# Nanobody side chains at the surface of Csm2

The target was the CRISPR system Cms protein Csm2 from Halocatena.

Target sequence: MTTLTPEQVRKIDNTGERLGKRFAENDVSTSQLRKVFGEIKRAENEFKFEDDTEQAKQTLFLIKPHLAYAAARKEEMQDVKDEISRFMDLVVGDCSDEDMEIFFRIMEATVAYHSYYTEVGVEN

Starting nanobody, numbered sequentially along the chain: QVQLVESGGGVVQTGDSLMLSCTVSGHTFSKLYMGWFRQTPRKQREFVAAISSTGSLTIYGNSVKGRFTVSRDNAKNMVYLRMNSLKPEDTAVYFCAVLVKRLVGILFPELMDYWGQGTQVTVSS

Folding the sequences together gives this model.
């Protein structure tokens, strides 16, 4: 298990809140995010429980066409595609176990903050 | 310990080209992933481009893809951003950044450890 520093944890939380709030502001629905983030959760299970980092990286990379499809149909998904797809390119490179852990934690925080800001409304 | 110095900013006209450079010292440059970010007043820093340590992987923000090119010269410890077909929307302070230990940080500025001081680019209409 990778142990993150308190500063890394704080930065992960800040990043997740920024992304989650922005997606809520752009009217990205919980349903739209659930399809993509369900695949990310599958990759996380492969990484953590099955101890199969290569399969997890493959699962993550194959999310790219799903993001492109969603963004082509729904304009509000364009930011989701832009933010997340760039990480997928990086994941197949020199990505370490710590990078994987940080990515999964950012995604979990993003979903949580998106749900929060969708429920309470985003104020300008 | 790591020092980043950007140069090449200035005032240009719509449609012009400009090349930014960033000199990196205080670390083994050939092992560093490098990124370019930009910031306008009242907005968070926006990802512009990233380049792997060997230059074999480049990644671009959607708004600059096809217009900007990131490159590097490991012999000179320099990374470059060539900006073509500039638009007023490209007006910003441009920052060079390095990720020493965490590649995912290149895409998420909150995670970046080392930043340059920035160089202003202003594109007049």
């Amino acid at each position: 298990m990778t142990t993150l520093t308190p500063e890394q944890v704080r930065k992960i939380d800040n990043t997740g809140e920024r992304l989650g709030k922005r997606f809520a502001e752009n009217d990205v629905s919980t349903s739209q995010l659930r399809k993509v983030f369900g695949e990310i959760k599958r990759a996380e299970n492969e990484f953590k429980f099955e101890d199969d980092t290569e399969q997890a990286k493959q699962t993550l990379f194959l999310i790219k066409p799903h993001l492109a499809y969603a963004a082509a149909r729904k304009e509000e998904m364009q930011d989701v595609k832009d933010e997340i797809s760039r990480f997928m390119d990086l994941v197949v490179g020199d990505c370490s176990d710590e990078d994987m852990e940080i990515f999964f934690r950012i995604m979990e925080a993003t979903v949580a903050y998106h749900s929060y800001y969708t429920e309470v409304g985003v104020e300008n | 310990q790591v020092q980043l110095v950007e140069s090449g900013g200035g005032v240009v006209q719509t449609g012009d080209s400009l090349m930014l450079s960033c000199t990196v010292s205080g670390h083994t440059f050939s092992k560093l992933y490098m990124g370019w970010f930009r910031q306008t007043p009242r907005k968070q820093r926006e990802f512009v481009a990233a380049i792997s340590s060997t230059g074999s992987l480049t990644i671009y923000g959607n708004s600059v893809k096809g217009r900007f090119t990131v490159s590097r010269d490991n012999a000179k410890n320099m990374v470059y951003l060539r900006m073509n077909s500039l638009k007023p929307e490209d007006t910003a302070v441009y920052f060079c950044a390095v990720l020493v230990k965490r590649l995912v940080g290149i895409l998420f500025p909150e995670l970046m450890d080392y930043w340059g001081q920035g160089t202003q680019v202003t594109v007049s209409s």

All structures and effects here were computed by comparing predicted interfaces, and none was measured.

## CDR3 hydrophobics and CDR1

Step 1 was F108I + L111Y in the nanobody's CDR3. F108 had rested against target T15, L19 and I106, and L111 against target K11. The pair ranked worse than the parent, the best design so far. The model could not place the variant reliably. Losing the broad aromatic ring may have mattered, but the two effects could not be separated.

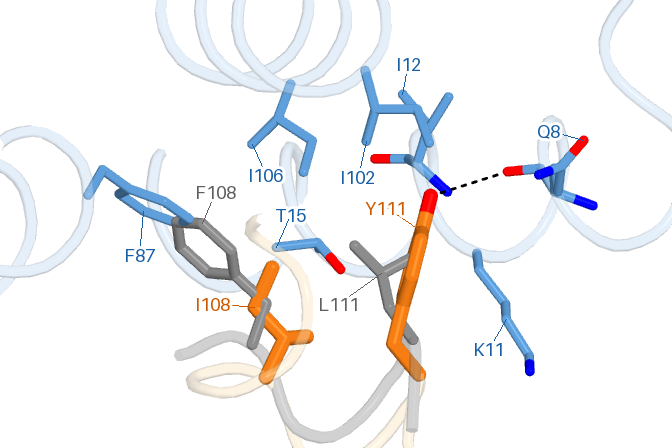
F108I + L111Y near target K11, T15 and I106, with old side chains gray, new ones orange and target residues blue. Throughout, dashed lines are the polar contacts of just the one model drawn; the text follows the consensus of the predictions, so the two can differ.

Step 2 tried Y33L in CDR1, where tyrosine had touched target D94 and hydrogen-bonded to it. Predicted affinity decreased, and the binding geometry became uncertain. A purely hydrocarbon side chain may be a poor neighbor for an exposed carboxylate.

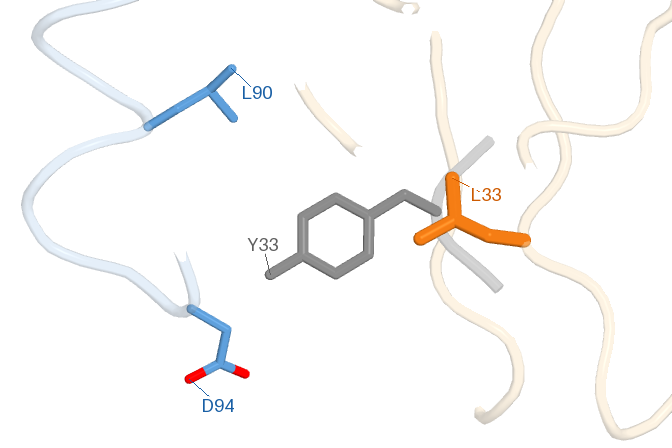
Y33L beside target L90 and D94.

In step 3, Y33I + L107W changed that same partner of D94 and a CDR3 leucine lying on target R86, F87 and L90. This was a poorer predicted binder, with no dependable docking position. Either another aliphatic residue at 33 or tryptophan's bulk could have been responsible.

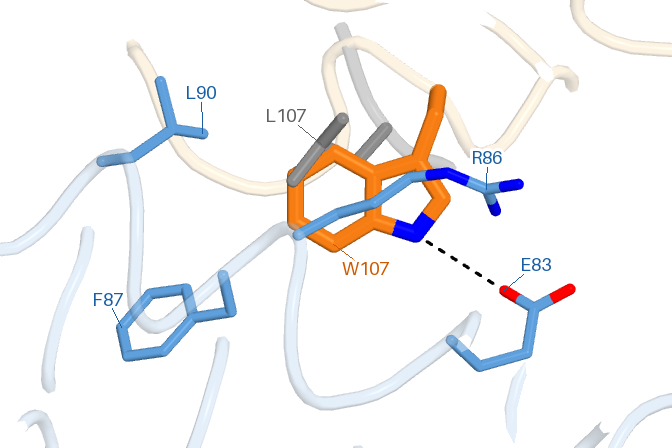
L107W with target E83, R86, F87 and L90.

## Around the CDR3 salt bridges

Step 4 combined L103F + E110Y. Nanobody L103 had contacted target L90 and D94, with a backbone hydrogen bond to target D99. E110 had touched target T15 and formed a salt bridge with target R18. The combination was predicted to impair binding. Its placement was unclear, leaving both the larger residue at 103 and the missing charge as suspects.

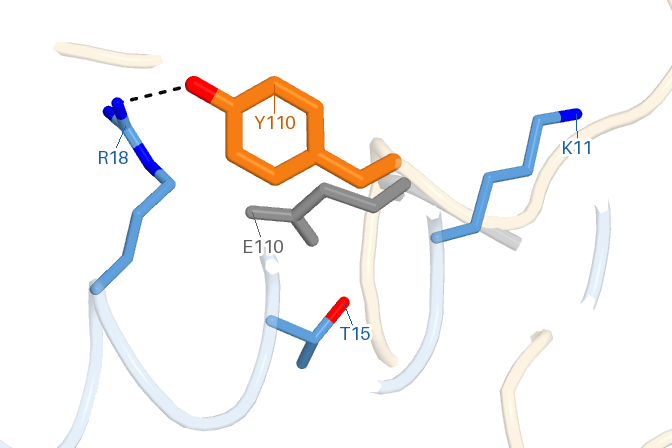
E110Y near target K11, T15 and R18.

Step 5 reversed the charge of R18's partner with E110R alone. The result was a predicted loss, again without a trustworthy complex. Arginine could not keep the salt bridge and would face target K11 and R18, so the site probably preferred an acid.

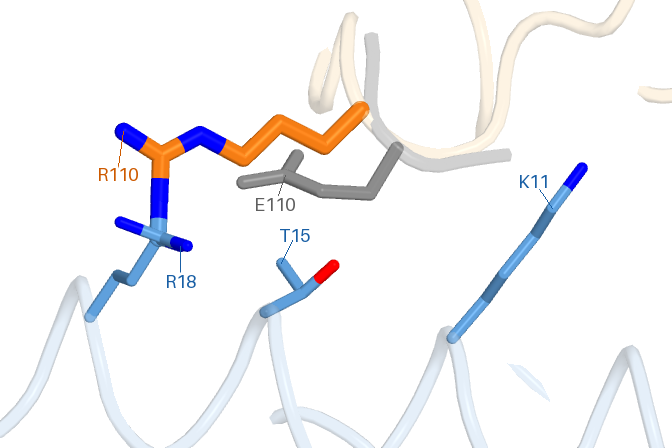
E110R facing target K11, T15 and R18.

Step 6, I59W + E110Y, replaced the glutamate along with a CDR2 isoleucine that had leaned on target R86 and D89. It ranked worse. No convincing arrangement emerged, and since the salt bridge was necessarily gone, tryptophan's own effect remained unknown.

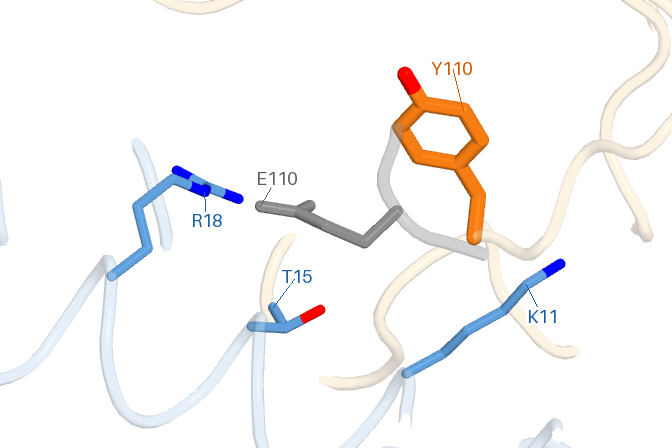
E110Y by target K11, T15 and R18, with the variant laid onto the earlier design's pose.

Step 7 returned to CDR1 with Y33R, exchanging the tyrosine that had hydrogen-bonded to target D94. Predicted affinity was essentially unchanged, and the parent was kept. R33 made no lasting contact with the target. The hydrogen bond therefore seemed dispensable, and the trouble with leucine may have had more to do with its nonpolar character or shape.

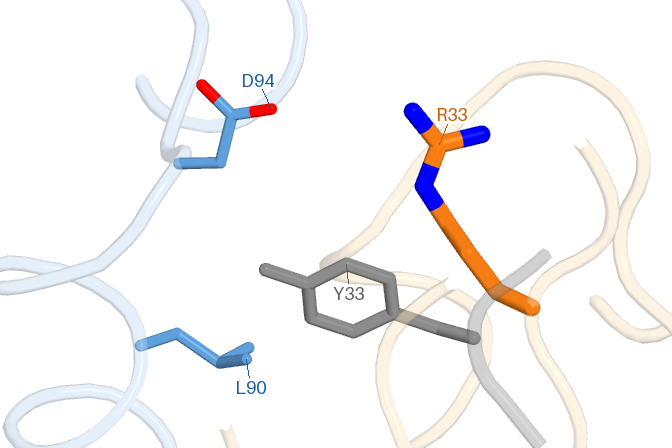
Y33R near target L90 and D94.

Step 8 applied E110Q + D113P to two CDR3 acids, which had paired with target R18 and K11 respectively. Predicted affinity fell, and the nanobody's position was unresolved. Neutralizing both acids plausibly hurt on this basic patch, though proline might also have strained the loop.

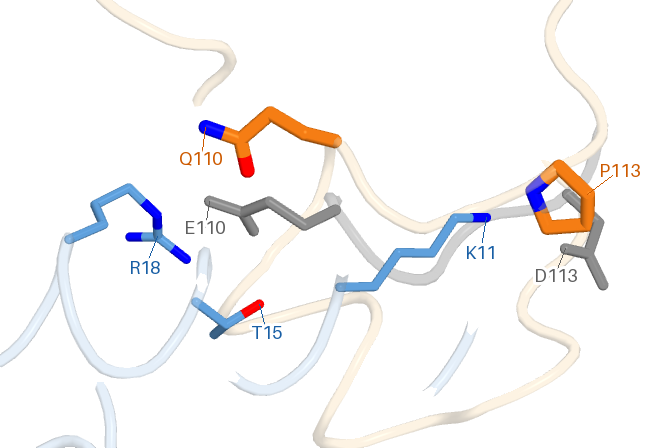
E110Q + D113P near target K11, T15 and R18, with the variant laid onto the earlier design's pose.

Step 9 was L103M + E110Q, changing the leucine on target L90 and D94 and the glutamate on T15 and R18. The variant was a poorer predicted binder and could not be docked with confidence. Glutamine has nearly glutamate's shape, hinting that charge mattered, although methionine could have contributed.

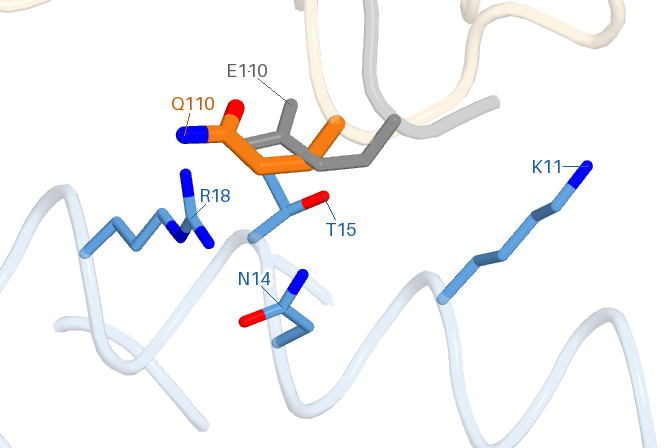
E110Q among target K11, N14, T15 and R18.

## CDR3 near target F87 and I102

Step 10 introduced V104R. The valine had sat against target F87, D99 and I102, with a backbone hydrogen bond to D99. The ranking hardly moved, so the parent stayed. The nanobody, however, adopted a different pose. R104 touched target T2, L4, E98 and I102, formed a salt bridge with E101, and made hydrogen bonds to T2's backbone and, through its own backbone, to Q8. The tie thus said little about arginine's fit in the original pocket.

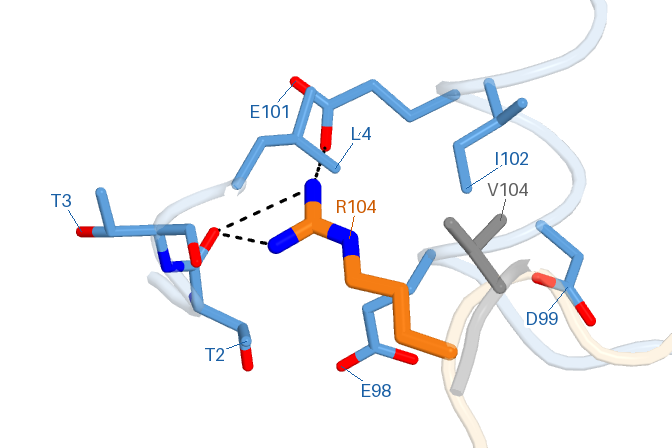
V104R near target T2, L4, E98, E101 and I102, with the old binder laid onto the new pose.

Step 11 tried V104I at the same valine, the one against target F87, D99 and I102. Predicted affinity increased, and this became the parent. Isoleucine kept those contacts and the backbone hydrogen bond while also reaching target F103. Its extra carbon probably filled the hydrophobic pocket more completely, with the same beta-branching as valine.

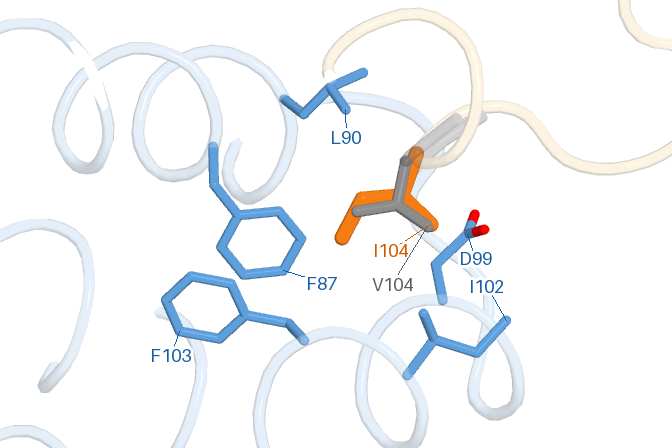
V104I among target F87, L90, D99, I102 and F103.

Step 12 paired R102Y + L107S. In the new parent, nanobody R102 had touched target E98 and I102, and L107 had covered target R86, F87 and L90. The pair was predicted to leave binding about the same and was not kept. Y102 added target Q8 to the arginine's contacts. S107 left L90 but still touched F87, hydrogen-bonding to its backbone and, through its own backbone, to R86.

Elsewhere, nanobody Y33, I106 and F108 picked up target D94, L90 and L19 respectively, while E110 lost target N14. Gains and losses may have cancelled.

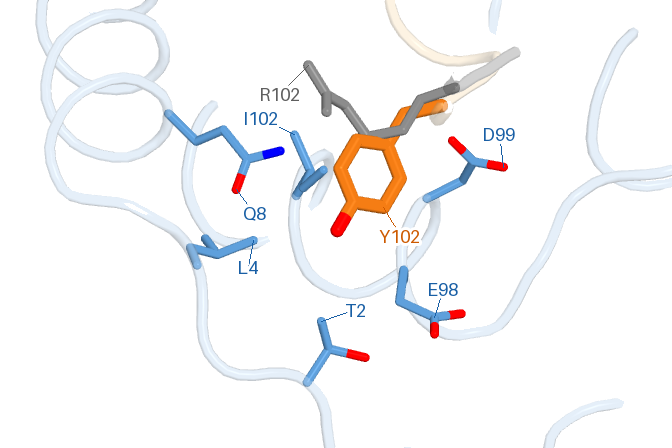
R102Y near target Q8, E98 and I102.

Step 13 was L99S + R102Y. Nanobody L99 had no persistent target contact, while R102 again started on target E98 and I102. This brought a large predicted gain, and both replacements entered the parent. Y102 touched target Q8, E98 and I102, S99 stayed clear of the target, and nanobody I59 gained contact with target D89.

Tyrosine may have offered a broader packing surface, and serine may have changed how CDR3 settled. Neither was tried alone, and the same tyrosine contacts had accompanied a tie in step 12, so the contacts did not explain the size of the gain.

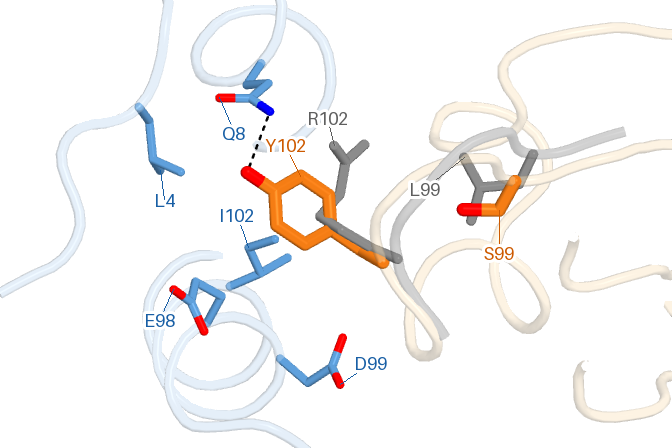
L99S + R102Y with target Q8, E98, D99 and I102.

## CDR2 and the later part of CDR3

Step 14 made L57Y + D113Q. L57 in CDR2 had touched target L90, and D113 had formed the salt bridge to target K11. The design ranked worse than the parent. Y57 lay on target G93 and D94 instead of L90, and Q113 held no regular contact. Losing either the hydrophobic contact or the ion pair could have accounted for it.

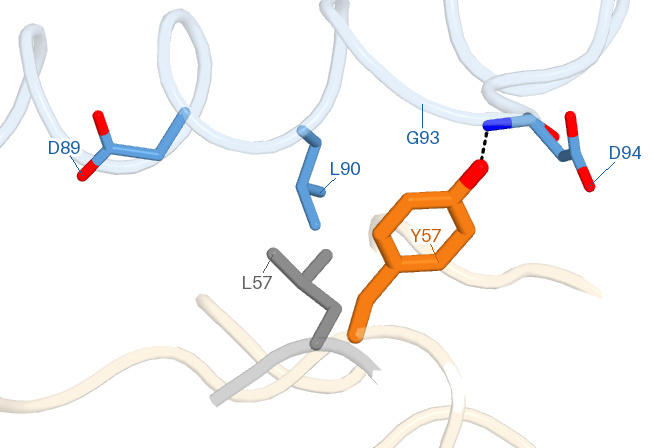
L57Y near target D89, L90, G93 and D94.

Step 15 tested F108L alone, at the ring that lay on target T15 and I106. Predicted affinity decreased sharply. Leucine kept T15 and touched target F87, but no longer reached target I106. Hydrophobicity alone was apparently insufficient, and the site probably needed phenylalanine's reach and flat face. That also fit the result with isoleucine in step 1.

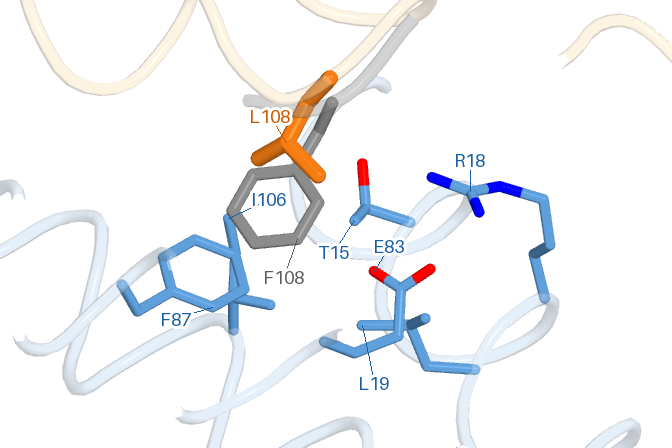
F108L among target T15, L19, F87 and I106.

In step 16, P109Y replaced a proline resting on target R18. There was no clear predicted gain or loss, and proline was retained. Tyrosine contacted the same arginine and nothing else, suggesting a tolerant position where a larger side chain had little to add.

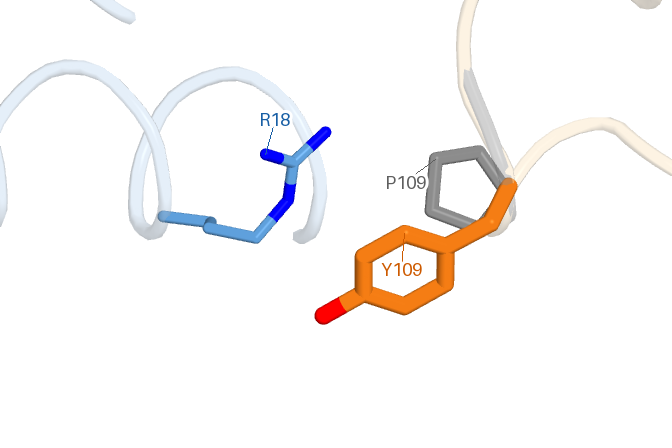
P109Y beside target R18.

Step 17, L57T + L107Y, changed the leucine on target L90 and the one spanning target R86, F87 and L90. It was a far poorer predicted binder. T57 only grazed L90 and D94, and Y107 kept just R86. Nanobody I59 lost target D89, while framework N62 gained a hydrogen bond to target D82. Weaker coverage of F87 and L90 was a likely cause, though neither replacement could be singled out.

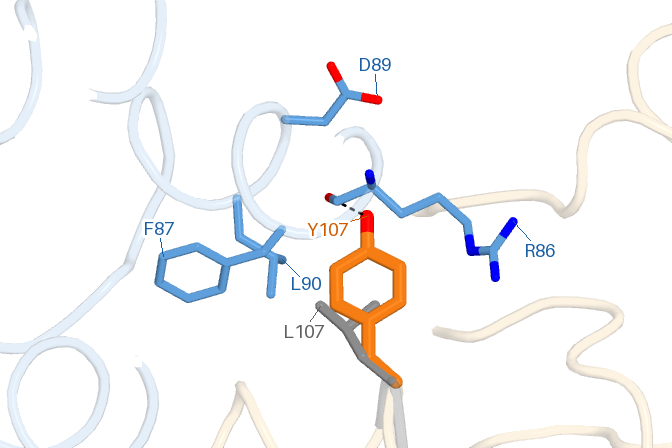
L107Y against target R86, F87, D89 and L90.

## What Csm2 wants from a binder

The best design carried L99S + R102Y + V104I. It ranked far better than the start and had a confidently predicted interface.

Final sequence: QVQLVESGGGVVQTGDSLMLSCTVSGHTFSKLYMGWFRQTPRKQREFVAAISSTGSLTIYGNSVKGRFTVSRDNAKNMVYLRMNSLKPEDTAVYFCAVSVKYLIGILFPELMDYWGQGTQVTVSS

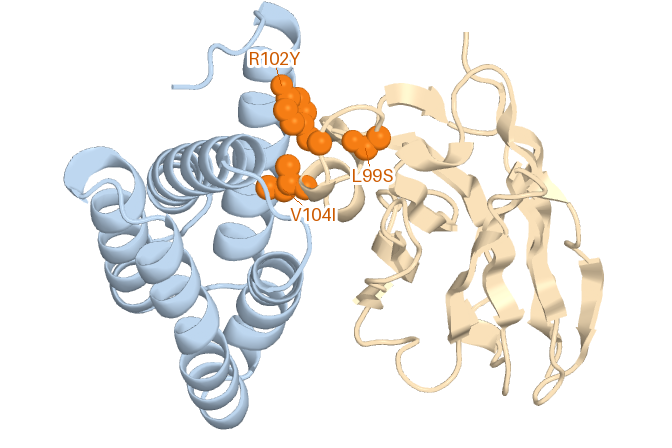
The final complex, with the target pale blue, the nanobody pale orange and side chains differing from the start as orange spheres.

The predictions favored a hydrophobic CDR3 core, with isoleucine at 104 reaching target F87, I102 and F103, and phenylalanine at 108 on target T15 and I106. Nanobody L103 and L107, together with L57 and I59 in CDR2, covered the area around target L90, though none was tested alone. Nanobody S99 and Y102 were favored as a pair, with the tyrosine on target Q8, E98 and I102.

On the target's basic patch, the predictions favored an acid at nanobody position 110 facing R18 and, less certainly, one at 113 facing K11. Position 109 tolerated tyrosine and position 33 tolerated arginine, both without benefit.

The predictions argued against a smaller aliphatic residue at 108, a positive charge at 110 and leucine at 33. Large aromatics at 57, 59, 103, 107 and 111 also call for caution, although each appeared only alongside another replacement.